Interviewer: What is the target? Its sequence reads: MFHIMKTSEDLQAALDASQEKPIVIFKHSATCPFSAAAQIEVAHAKHDLDVYGIVLQYTPDLKMEIAEKLDVEHQSPQAITVYKGKAVNHYWRGDIQERTLKNEVKELTEA

Designer: It is a general stress protein from Bacteroidota, and the sequence may cover only one domain of it.

Interviewer: And where on it does the binder sit? The starting nanobody reads: DVQLQASGGGSVQAGGSLRLSCVASQNIFSISLSGWYRQVPGSQRERVALIGRGSTFYAGSVEGRFTISRDNAKNSIYLQMNNLKPEDSAVYYCRALLGDEYWGQGTQVTVSS

Structure prediction before any mutation:
Amino acid sequence: MFHIMKTSEDLQAALDASQEKPIVIFKHSATCPFSAAAQIEVAHAKHDLDVYGIVLQYTPDLKMEIAEKLDVEHQSPQAITVYKGKAVNHYWRGDIQERTLKNEVKELTEA
Amino acid sequence: DVQLQASGGGSVQAGGSLRLSCVASQNIFSISLSGWYRQVPGSQRERVALIGRGSTFYAGSVEGRFTISRDNAKNSIYLQMNNLKPEDSAVYYCRALLGDEYWGQGTQVTVSS
């Protein structure tokens, strides 16, 4: 499932959802080739995962709020695995891969 | 190819402590989701503790007694096990997950009452 975040309230809802099961926060640029490649990987991953995404051109304040609340330096594109309101890992550009994201979420999830 | 080597198992009396170590052949623990698992014969392998870049997670049965840590300079993760109980007896395995998964060989922990 893919959810678009636009406000701090949307981010808080994502963090609240992470208390029950792991989620992925995905930051991307509408105009960057690295973001296009990362979007393909995430599009495949969203069939099995809950992904909360922002488009950096539309939500400049939210990117900094994410970095502050999760204590993860902002990068673009970036995928962050989040569980129980805390960042577990984060990935940049070519390191954003469907298999990596799915395997981490599966490992964090209780059977 | 990444290889993991687990060590530090042994026999202790209940209430005792052990420290497990896992050394990787290359720098993997700084970028992976890694941890310790244990298995009693006839049961499924269970997760004990996990460590990512910024977070740690523990099974409820070991929380407060076990501490996972990482030393990136030594390509190692550790499990400090305090106040051990007979039910902690198992073969302990380390694992690194980064796209692929890598397992160490087991190290036996035996806690006598």
């Amino acid at each position: 499932m893919f959810h678009i975040m636009k406000t701090s309230e949307d981010l808080q809802a994502a963090l609240d959802a992470s208390q029950e099961k792991p989620i992925v926060i995905f930051k991307h640029s509408a105009t960057c080739p690295f973001s296009a490649a990362a979007q393909i990987e995430v599009a495949h991953a969203k069939h099995d995962l809950d992904v909360y995404g922002i488009v950096l051109q539309y939500t400049p304040d939210l990117k900094m709020e994410i970095a502050e609340k999760l204590d993860v330096e902002h990068q673009s594109p970036q995928a962050i695995t989040v569980y129980k309101g805390k960042a577990v890992n984060h990935y940049w550009r070519g390191d954003i891969q469907e298999r990596t994201l799915k395997n981490e979420v599966k490992e964090l999830t209780e059977a | 190819d990444v290889q993991l080597q687990a060590s530090g198992g042994g026999s202790v009396q209940a209430g005792g402590s052990l420290r497990l170590s896992c050394v990787a052949s290359q720098n993997i623990f700084s970028i992976s989701l890694s941890g310790w698992y244990r298995q009693v014969p006839g049961s499924q392998r269970e997760r004990v503790a996990l460590i990512g870049r910024g977070s740690t997670f523990y099974a409820g049965s070991v929380e407060g007694r076990f501490t996972i840590s990482r030393d990136n300079a030594k390509n190692s993760i550790y499990l400090q096990m305090n106040n051990l109980k007979p039910e902690d007896s198992a073969v302990y395995y380390c694992r690194a997950l980064l796209g692929d998964e890598y397992w160490g060989q087991g190290t036996q922990v035996t806690v006598s009452s």

Designer: On a patch made of a strand, K86 to Y91, and a helix running from R99 to L108, plus nearby loops. Numbers run sequentially along each chain. The binder's CDR2 lies along the strand: the backbone of R53 pairs with target V88, and F57 packs on target Y83, V88 and L108. CDR3 faces the helix, and L33, Y37 and R47 also meet it, mostly around target E107. All the poses, and every effect on binding described here, come from a structure prediction model, not from a laboratory test.

Interviewer: Take the first mutant, S32K with R53Y. What do the old residues do?

Designer: In the template, S32 in CDR1 grazes target N89. R53 in CDR2 hydrogen-bonds through its backbone to target V88 and N89, and its side chain bonds to and packs on target H90. With both edits, predicted affinity decreases sharply, so the template stays. Neither new side chain gets a placement the model trusts. Tyrosine lacks arginine's charge and length, which may cost the H90 contact, but the pair cannot be untangled.

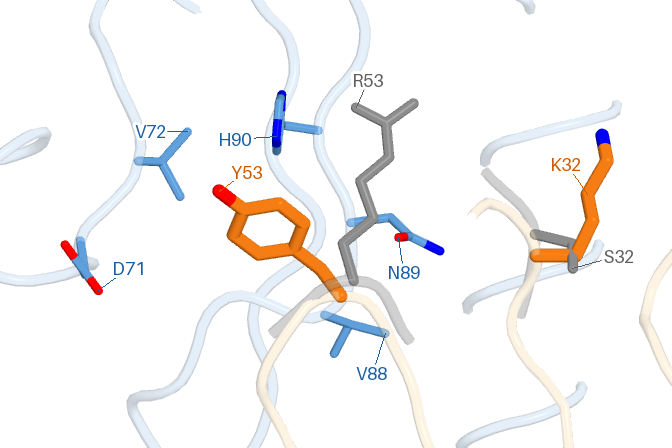
Close-up of S32K and R53Y near target V88, N89 and H90, with the old side chains gray, the new ones orange and the target's residues blue. Throughout, dashed lines are the polar contacts of just the one model drawn; the text counts only contacts that most of the models share.

Interviewer: Next, R95E with L98I, both in CDR3.

Designer: R95 forms a salt bridge with target E107, while L98 only brushes target Y91. This mutant ranks far worse than the template, which is kept, and its pose is not reliable enough to read contacts from. A likely reason is that glutamate sets a negative charge against the negative E107. What L98I contributes is unknown.

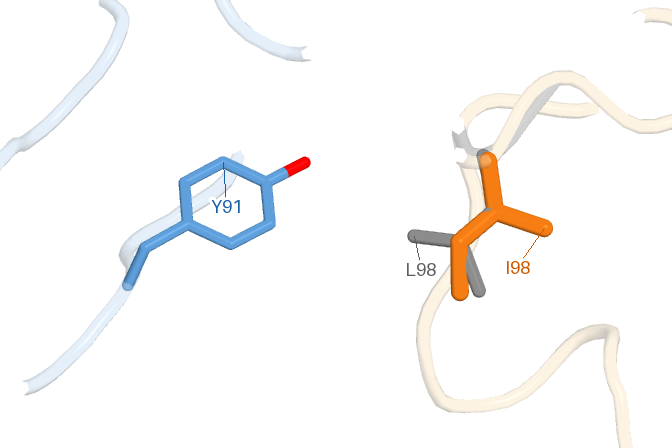
Close-up of L98I, laid onto the template's pose, beside target Y91.

Interviewer: What about S32D with R95Y?

Designer: These are the same two starting contacts: S32 lightly touching target N89, and R95 in its salt bridge with target E107. The pair is predicted to destabilize the complex badly, and the template is unchanged. Again no trustworthy placement emerges. Tyrosine has no positive charge to offer E107, which may matter here, though S32D could share the blame.

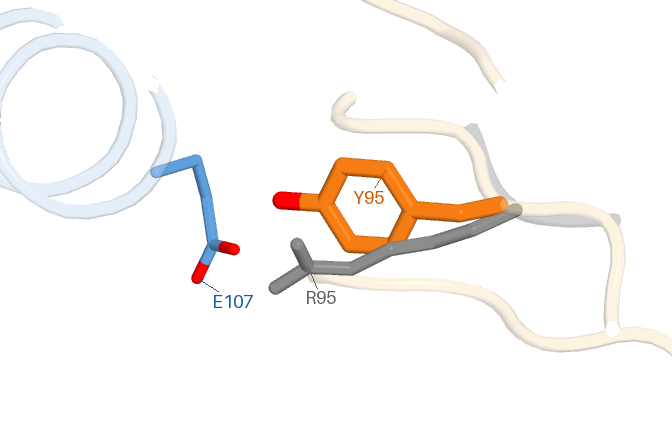
Close-up of R95Y and target E107.

Interviewer: Now a single edit in CDR2, S55A.

Designer: The S55 side chain hydrogen-bonds to the backbone of target A87. Replacing it is predicted to be strongly beneficial, and the mutant becomes the new template. A55 packs on target K86 and V88, and neighbouring G54 gains a backbone hydrogen bond with V88, although G99 loses one to target R99. The inference is that a small nonpolar side chain suits the surface by V88 better than a small polar one.

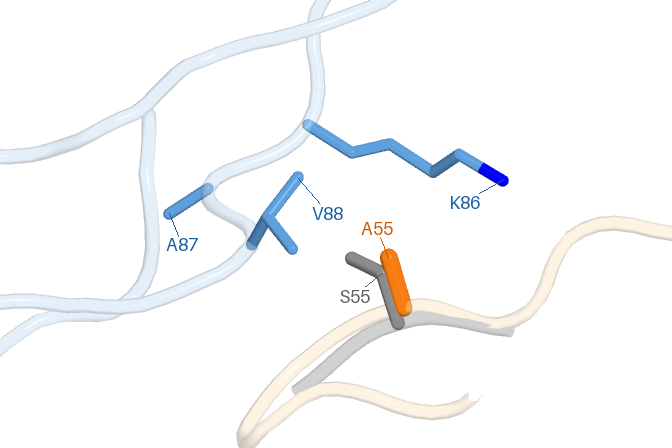
Close-up of S55A with target K86, A87 and V88.

Interviewer: On that template, G52H with R95N.

Designer: G52, in CDR2, barely meets target V88 and N89, and R95 still holds its salt bridge with target E107. The mutant is far inferior by the score, so A55 stays in the template and these edits do not. The model finds no dependable pose. Asparagine is uncharged and cannot replace the salt bridge; histidine is also much bulkier than glycine, so either edit may be at fault.

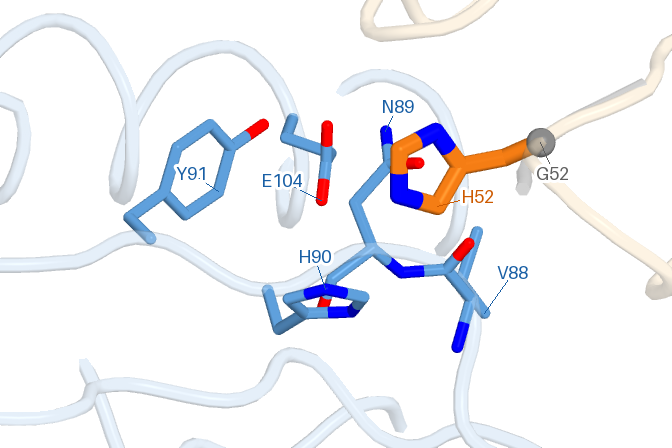
Close-up of G52H, laid onto the template's pose, near target V88, N89 and H90.

Interviewer: Then S32L with D100T.

Designer: In this template the backbone of S32 hydrogen-bonds to target N89, and D100 in CDR3 forms a salt bridge with target R99. Predicted affinity decreases by a wide margin, and the template holds. L32 merely skims N89, and T100 has no lasting contact. The backbone of I31 picks up a bond to N89, but A55 loses its packing on V88 and G99 its bond to target N103. Threonine has no charge to pair with R99, a plausible part of the loss.

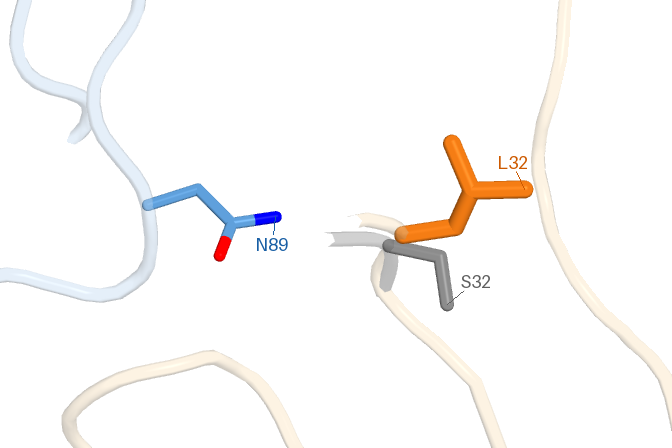
Close-up of S32L and target N89.

Interviewer: L50F, alone in CDR2?

Designer: L50 packs on target E107. The edit is predicted to be strongly deleterious, and L50 remains. F50 still packs on E107, and G99 regains its backbone bond to target R99, but Y37 no longer packs on E107, nor A55 on V88. The larger aromatic ring may crowd its surroundings.

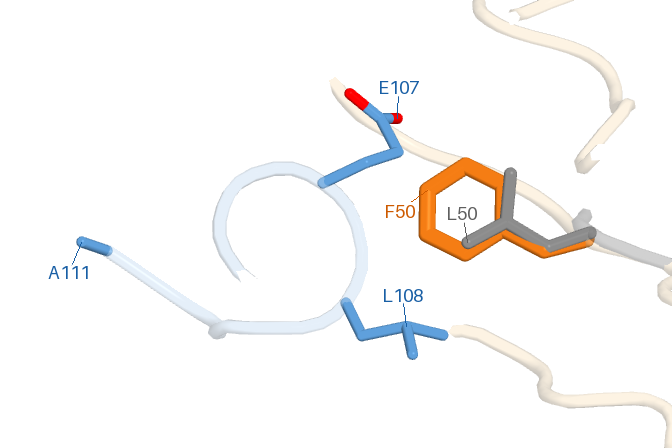
Close-up of L50F with target E107, L108 and A111.

Interviewer: A55F with L97N.

Designer: A55 packs on target K86 and V88; L97, in CDR3, packs on target N103 and E107. Together the edits rank worse than the template, which carries on. F55 touches V88 and L108 instead, while the N97 side chain hydrogen-bonds to the backbone of target T100. Around them, G54 loses its backbone bond with V88. Phenylalanine is far larger than alanine and may fit poorly, but L97N changes too much at once for a verdict on either.

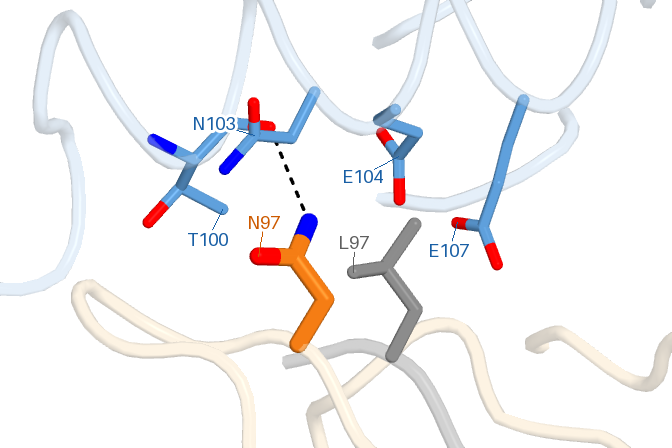
Close-up of L97N with target T100, N103 and E107.

Interviewer: L50D with T56I.

Designer: L50 packs on target E107, and T56, also in CDR2, just grazes target K86. The mutant is predicted to destabilize the complex severely, leaving the template in place. No pose is clear enough to show new contacts. Aspartate near E107 would bring two negative charges together, a likely problem, with the effect of T56I unresolved.

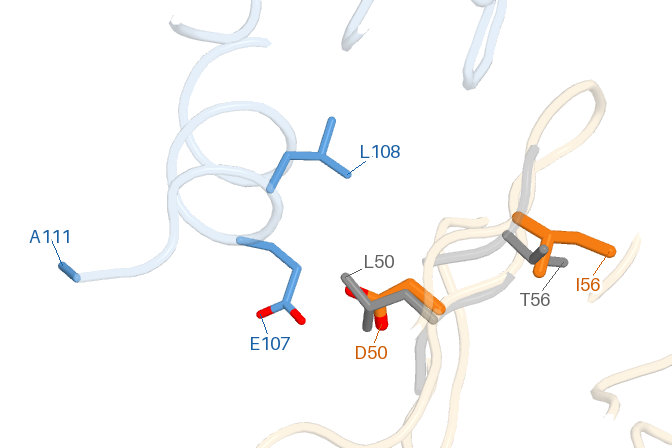
Close-up of L50D and T56I with target E107, L108 and A111.

Interviewer: S32H with R53S.

Designer: The S32 backbone bonds to target N89. R53 has backbone bonds to target V88 and N89, and its side chain both bonds to and packs on H90. This mutant ranks far below the template and is dropped. S53 keeps the backbone bonds and adds a side-chain bond to the backbone of V88, but its H90 contacts are gone, and H32 only skims N89. G54 and G99 also lose backbone bonds, to V88 and N103. Serine is probably too short to reach H90; how much S32H adds is unclear.

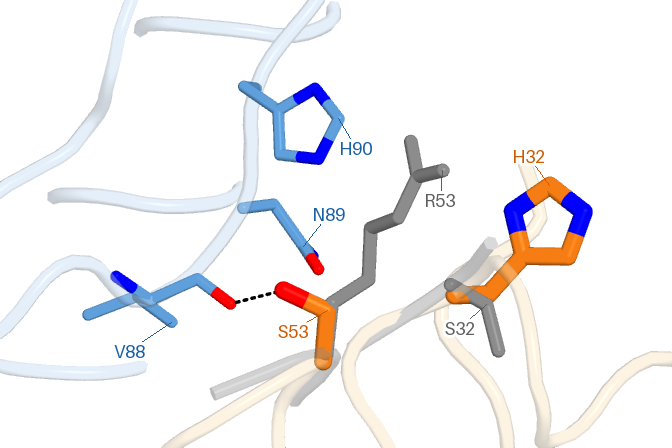
Close-up of S32H and R53S with target V88, N89 and H90.

Interviewer: R95E with G99E.

Designer: R95 pairs with target E107 through its salt bridge, and the backbone of G99 bonds to target N103. With both changed, predicted affinity decreases heavily, and neither edit is kept. The model cannot place the mutant with confidence. Like charges at R95E and E107 offer a reasonable explanation, but G99E is not separated from it.

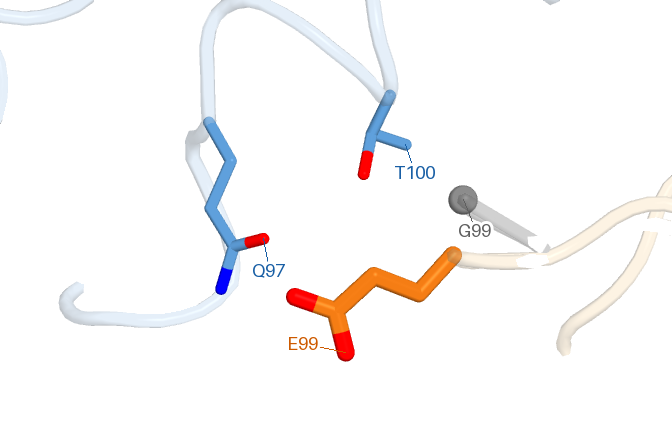
Close-up of G99E, laid onto the template's pose, near target Q97 and T100.

Interviewer: I31L with D100E.

Designer: I31, in CDR1, lightly touches target N89, and D100 holds a salt bridge with target R99. The pair is predicted to be deleterious, so the template is retained. L31 now brushes target Y91, and E100 only grazes R99. S32 loses its backbone bond to N89, while G99 gains one to target R99. Glutamate has aspartate's charge on a longer side chain, and that extra length may suit the pairing less well.

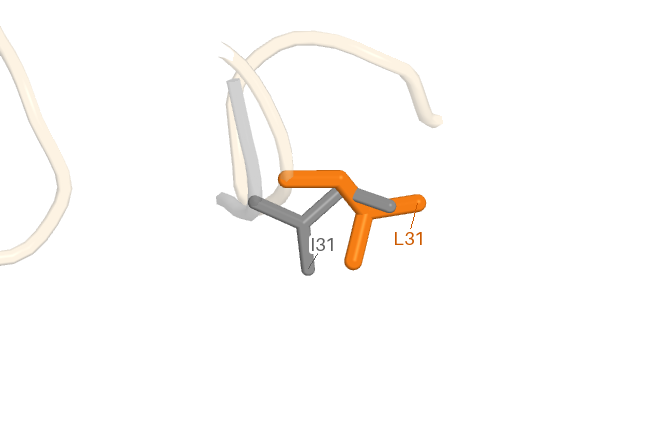
Close-up of I31L, with no target residue close enough to be drawn.

Interviewer: L50I with L97I.

Designer: L50 packs on target E107, and L97 on target N103 and E107. The mutant is inferior by the score, and both leucines stay. I50 barely reaches E107 and L108, and I97 keeps E107 but not N103. Isoleucine is as greasy as leucine but branches differently, so shape may be the issue, at one position or both.

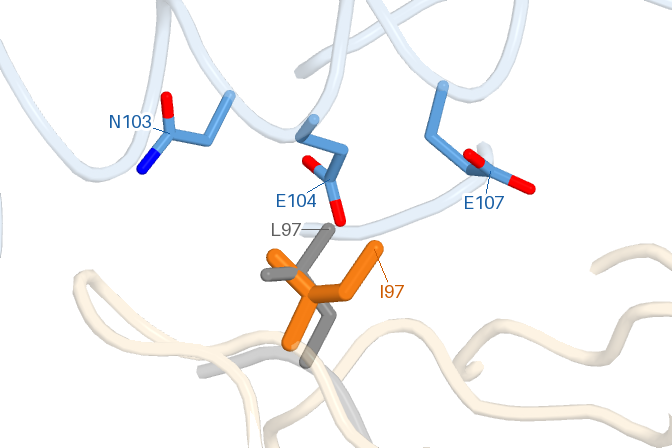
Close-up of L97I with target N103, E104 and E107.

Interviewer: S32L by itself.

Designer: Here the S32 backbone bonds to target N89. The single edit is predicted to destabilize the complex strongly, and serine stays in the template. The pose is too uncertain to say what L32 touches. A large greasy side chain beside polar N89 is a likely mismatch, and this time no second edit clouds the result.

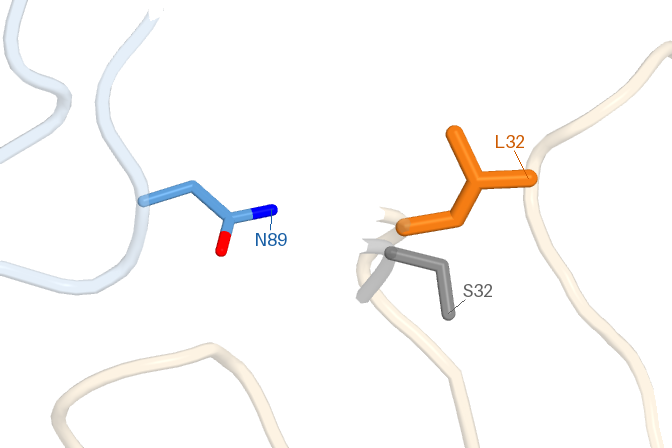
Close-up of S32L alone, beside target N89.

Interviewer: R53G with L97Q.

Designer: R53 bonds through its backbone to target V88 and N89 and reaches H90 with its side chain; L97 packs on target N103 and E107. The combination ranks worse, and the template survives. G53 keeps both backbone bonds but loses H90. Q97 bonds to the backbone of N103 and packs there, without E107. Since glycine has no side chain to reach H90, that loss may explain part of the drop, but L97Q remains a confounder.

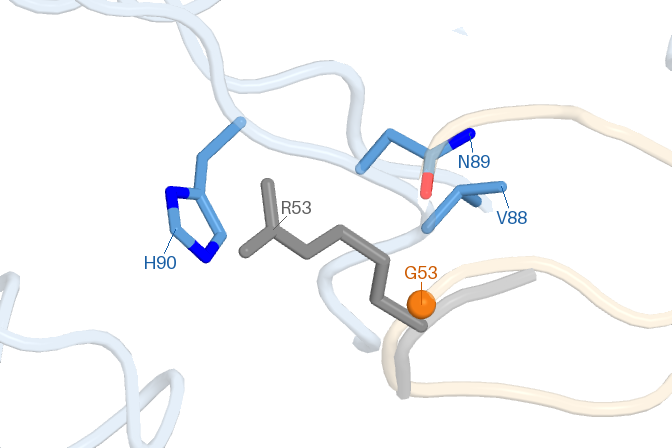
Close-up of R53G with target V88, N89 and H90.

Interviewer: A55V, on its own.

Designer: A55 packs on target K86 and V88. Valine is predicted to be strongly deleterious, so alanine stays. V55 touches the same two residues, yet G54 loses its backbone bond with V88 and S32 its bond to N89. The extra bulk may disturb the fit along the strand.

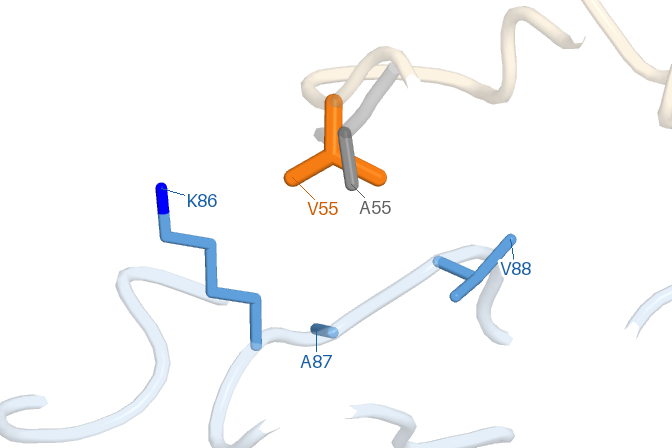
Close-up of A55V with target K86, A87 and V88.

Interviewer: T56N?

Designer: T56 only grazes target K86. The edit is predicted to be neutral, and the template is left as it is. N56 has no steady contact with the target, and A55 no longer packs on V88. One polar residue replaces another where little contact existed, which may be why so little changes.

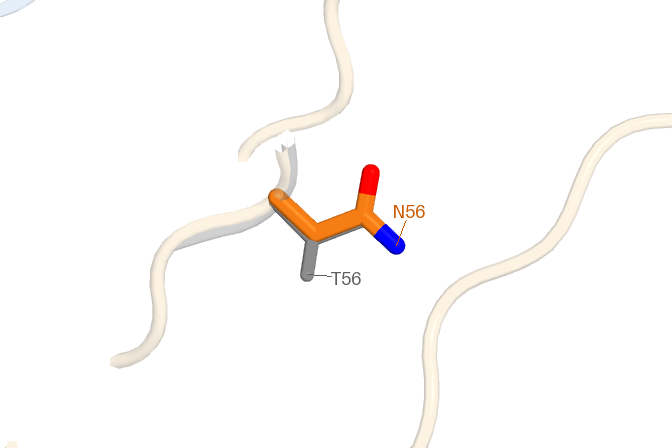
Close-up of T56N, with no target residue close enough to be drawn.

Interviewer: L97Y, again a single edit.

Designer: L97 packs on target N103 and E107. Predicted affinity decreases, and leucine is kept. Y97 packs on N103 alone. R95 gains a bond to N103 and packing on E107, but L33 and Y37 stop packing on E107, and S32 loses its backbone bond to N89. The bulkier aromatic side chain may push its neighbours out of place.

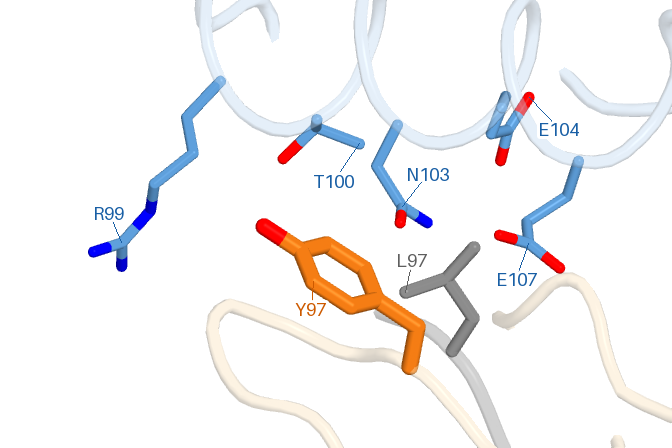
Close-up of L97Y with target N103, E104 and E107.

Interviewer: G54H with G99R.

Designer: Both glycines work through their backbones, G54 bonding to target V88 and G99 to target N103. The pair is predicted to stabilize the complex, and both edits enter the template. H54 keeps the V88 bond, packs on target V72, A87, V88 and N89, and hydrogen-bonds to H90. The binder's R99 bonds through its side chain to target Q97, packs on the target's own R99, and has backbone bonds to target R99, T100 and N103. Side chains now make contacts that glycine cannot, a likely reason for the gain, but the two edits are never tested apart.

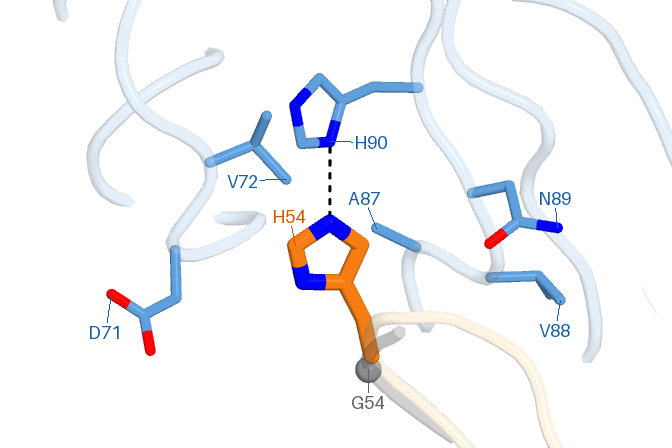
Close-up of G54H with target V72, A87, V88, N89 and H90.

Interviewer: Which design is the best overall, then?

Designer: The one carrying S55A, G54H and G99R. It is predicted to be far superior to the starting nanobody, with a confidently modelled interface. Its sequence reads: DVQLQASGGGSVQAGGSLRLSCVASQNIFSISLSGWYRQVPGSQRERVALIGRHATFYAGSVEGRFTISRDNAKNSIYLQMNNLKPEDSAVYYCRALLRDEYWGQGTQVTVSS

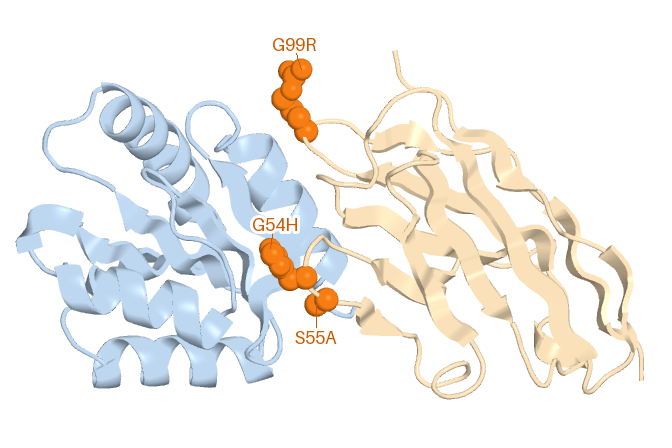
The whole final complex, with the target pale blue, the binder pale orange and the side chains that differ from the start, at positions 54, 55 and 99, as orange spheres.

Interviewer: So what does this target want from a binder?

Designer: The predictions favor a CDR2 that runs close along the target strand. Position 55 wants something small and nonpolar: alanine beats serine, and valine alone is much worse. At 53, the arginine that reaches H90 outranks tyrosine, serine and glycine, though each was tried beside another edit. Histidine at 54 looks useful, as does arginine at 99 in CDR3, but the evidence covers only the pair.

Against the helix, the predictions favor leucine at 50 and 97. Phenylalanine at 50 and tyrosine at 97 each do worse alone; the other replacements there also fail, but in pairs. A positive residue at 95 fits the negative E107, and aspartate at 100 fits the positive R99. Every change at those two positions loses, always with a partner edit, so the charge explanation is likely rather than proven.

In CDR1, serine at 32 is best left alone: leucine fails by itself, and lysine, aspartate and histidine fail in pairs. Position 56 tolerates asparagine and seems to matter little. L33, Y37, R47 and F57 also make contacts, but they are never varied, so their importance is untested.

What to avoid, then, is added bulk at 32 or 55, negative charge facing E107, and any change that costs the backbone bonds to V88 and N89 without giving something back.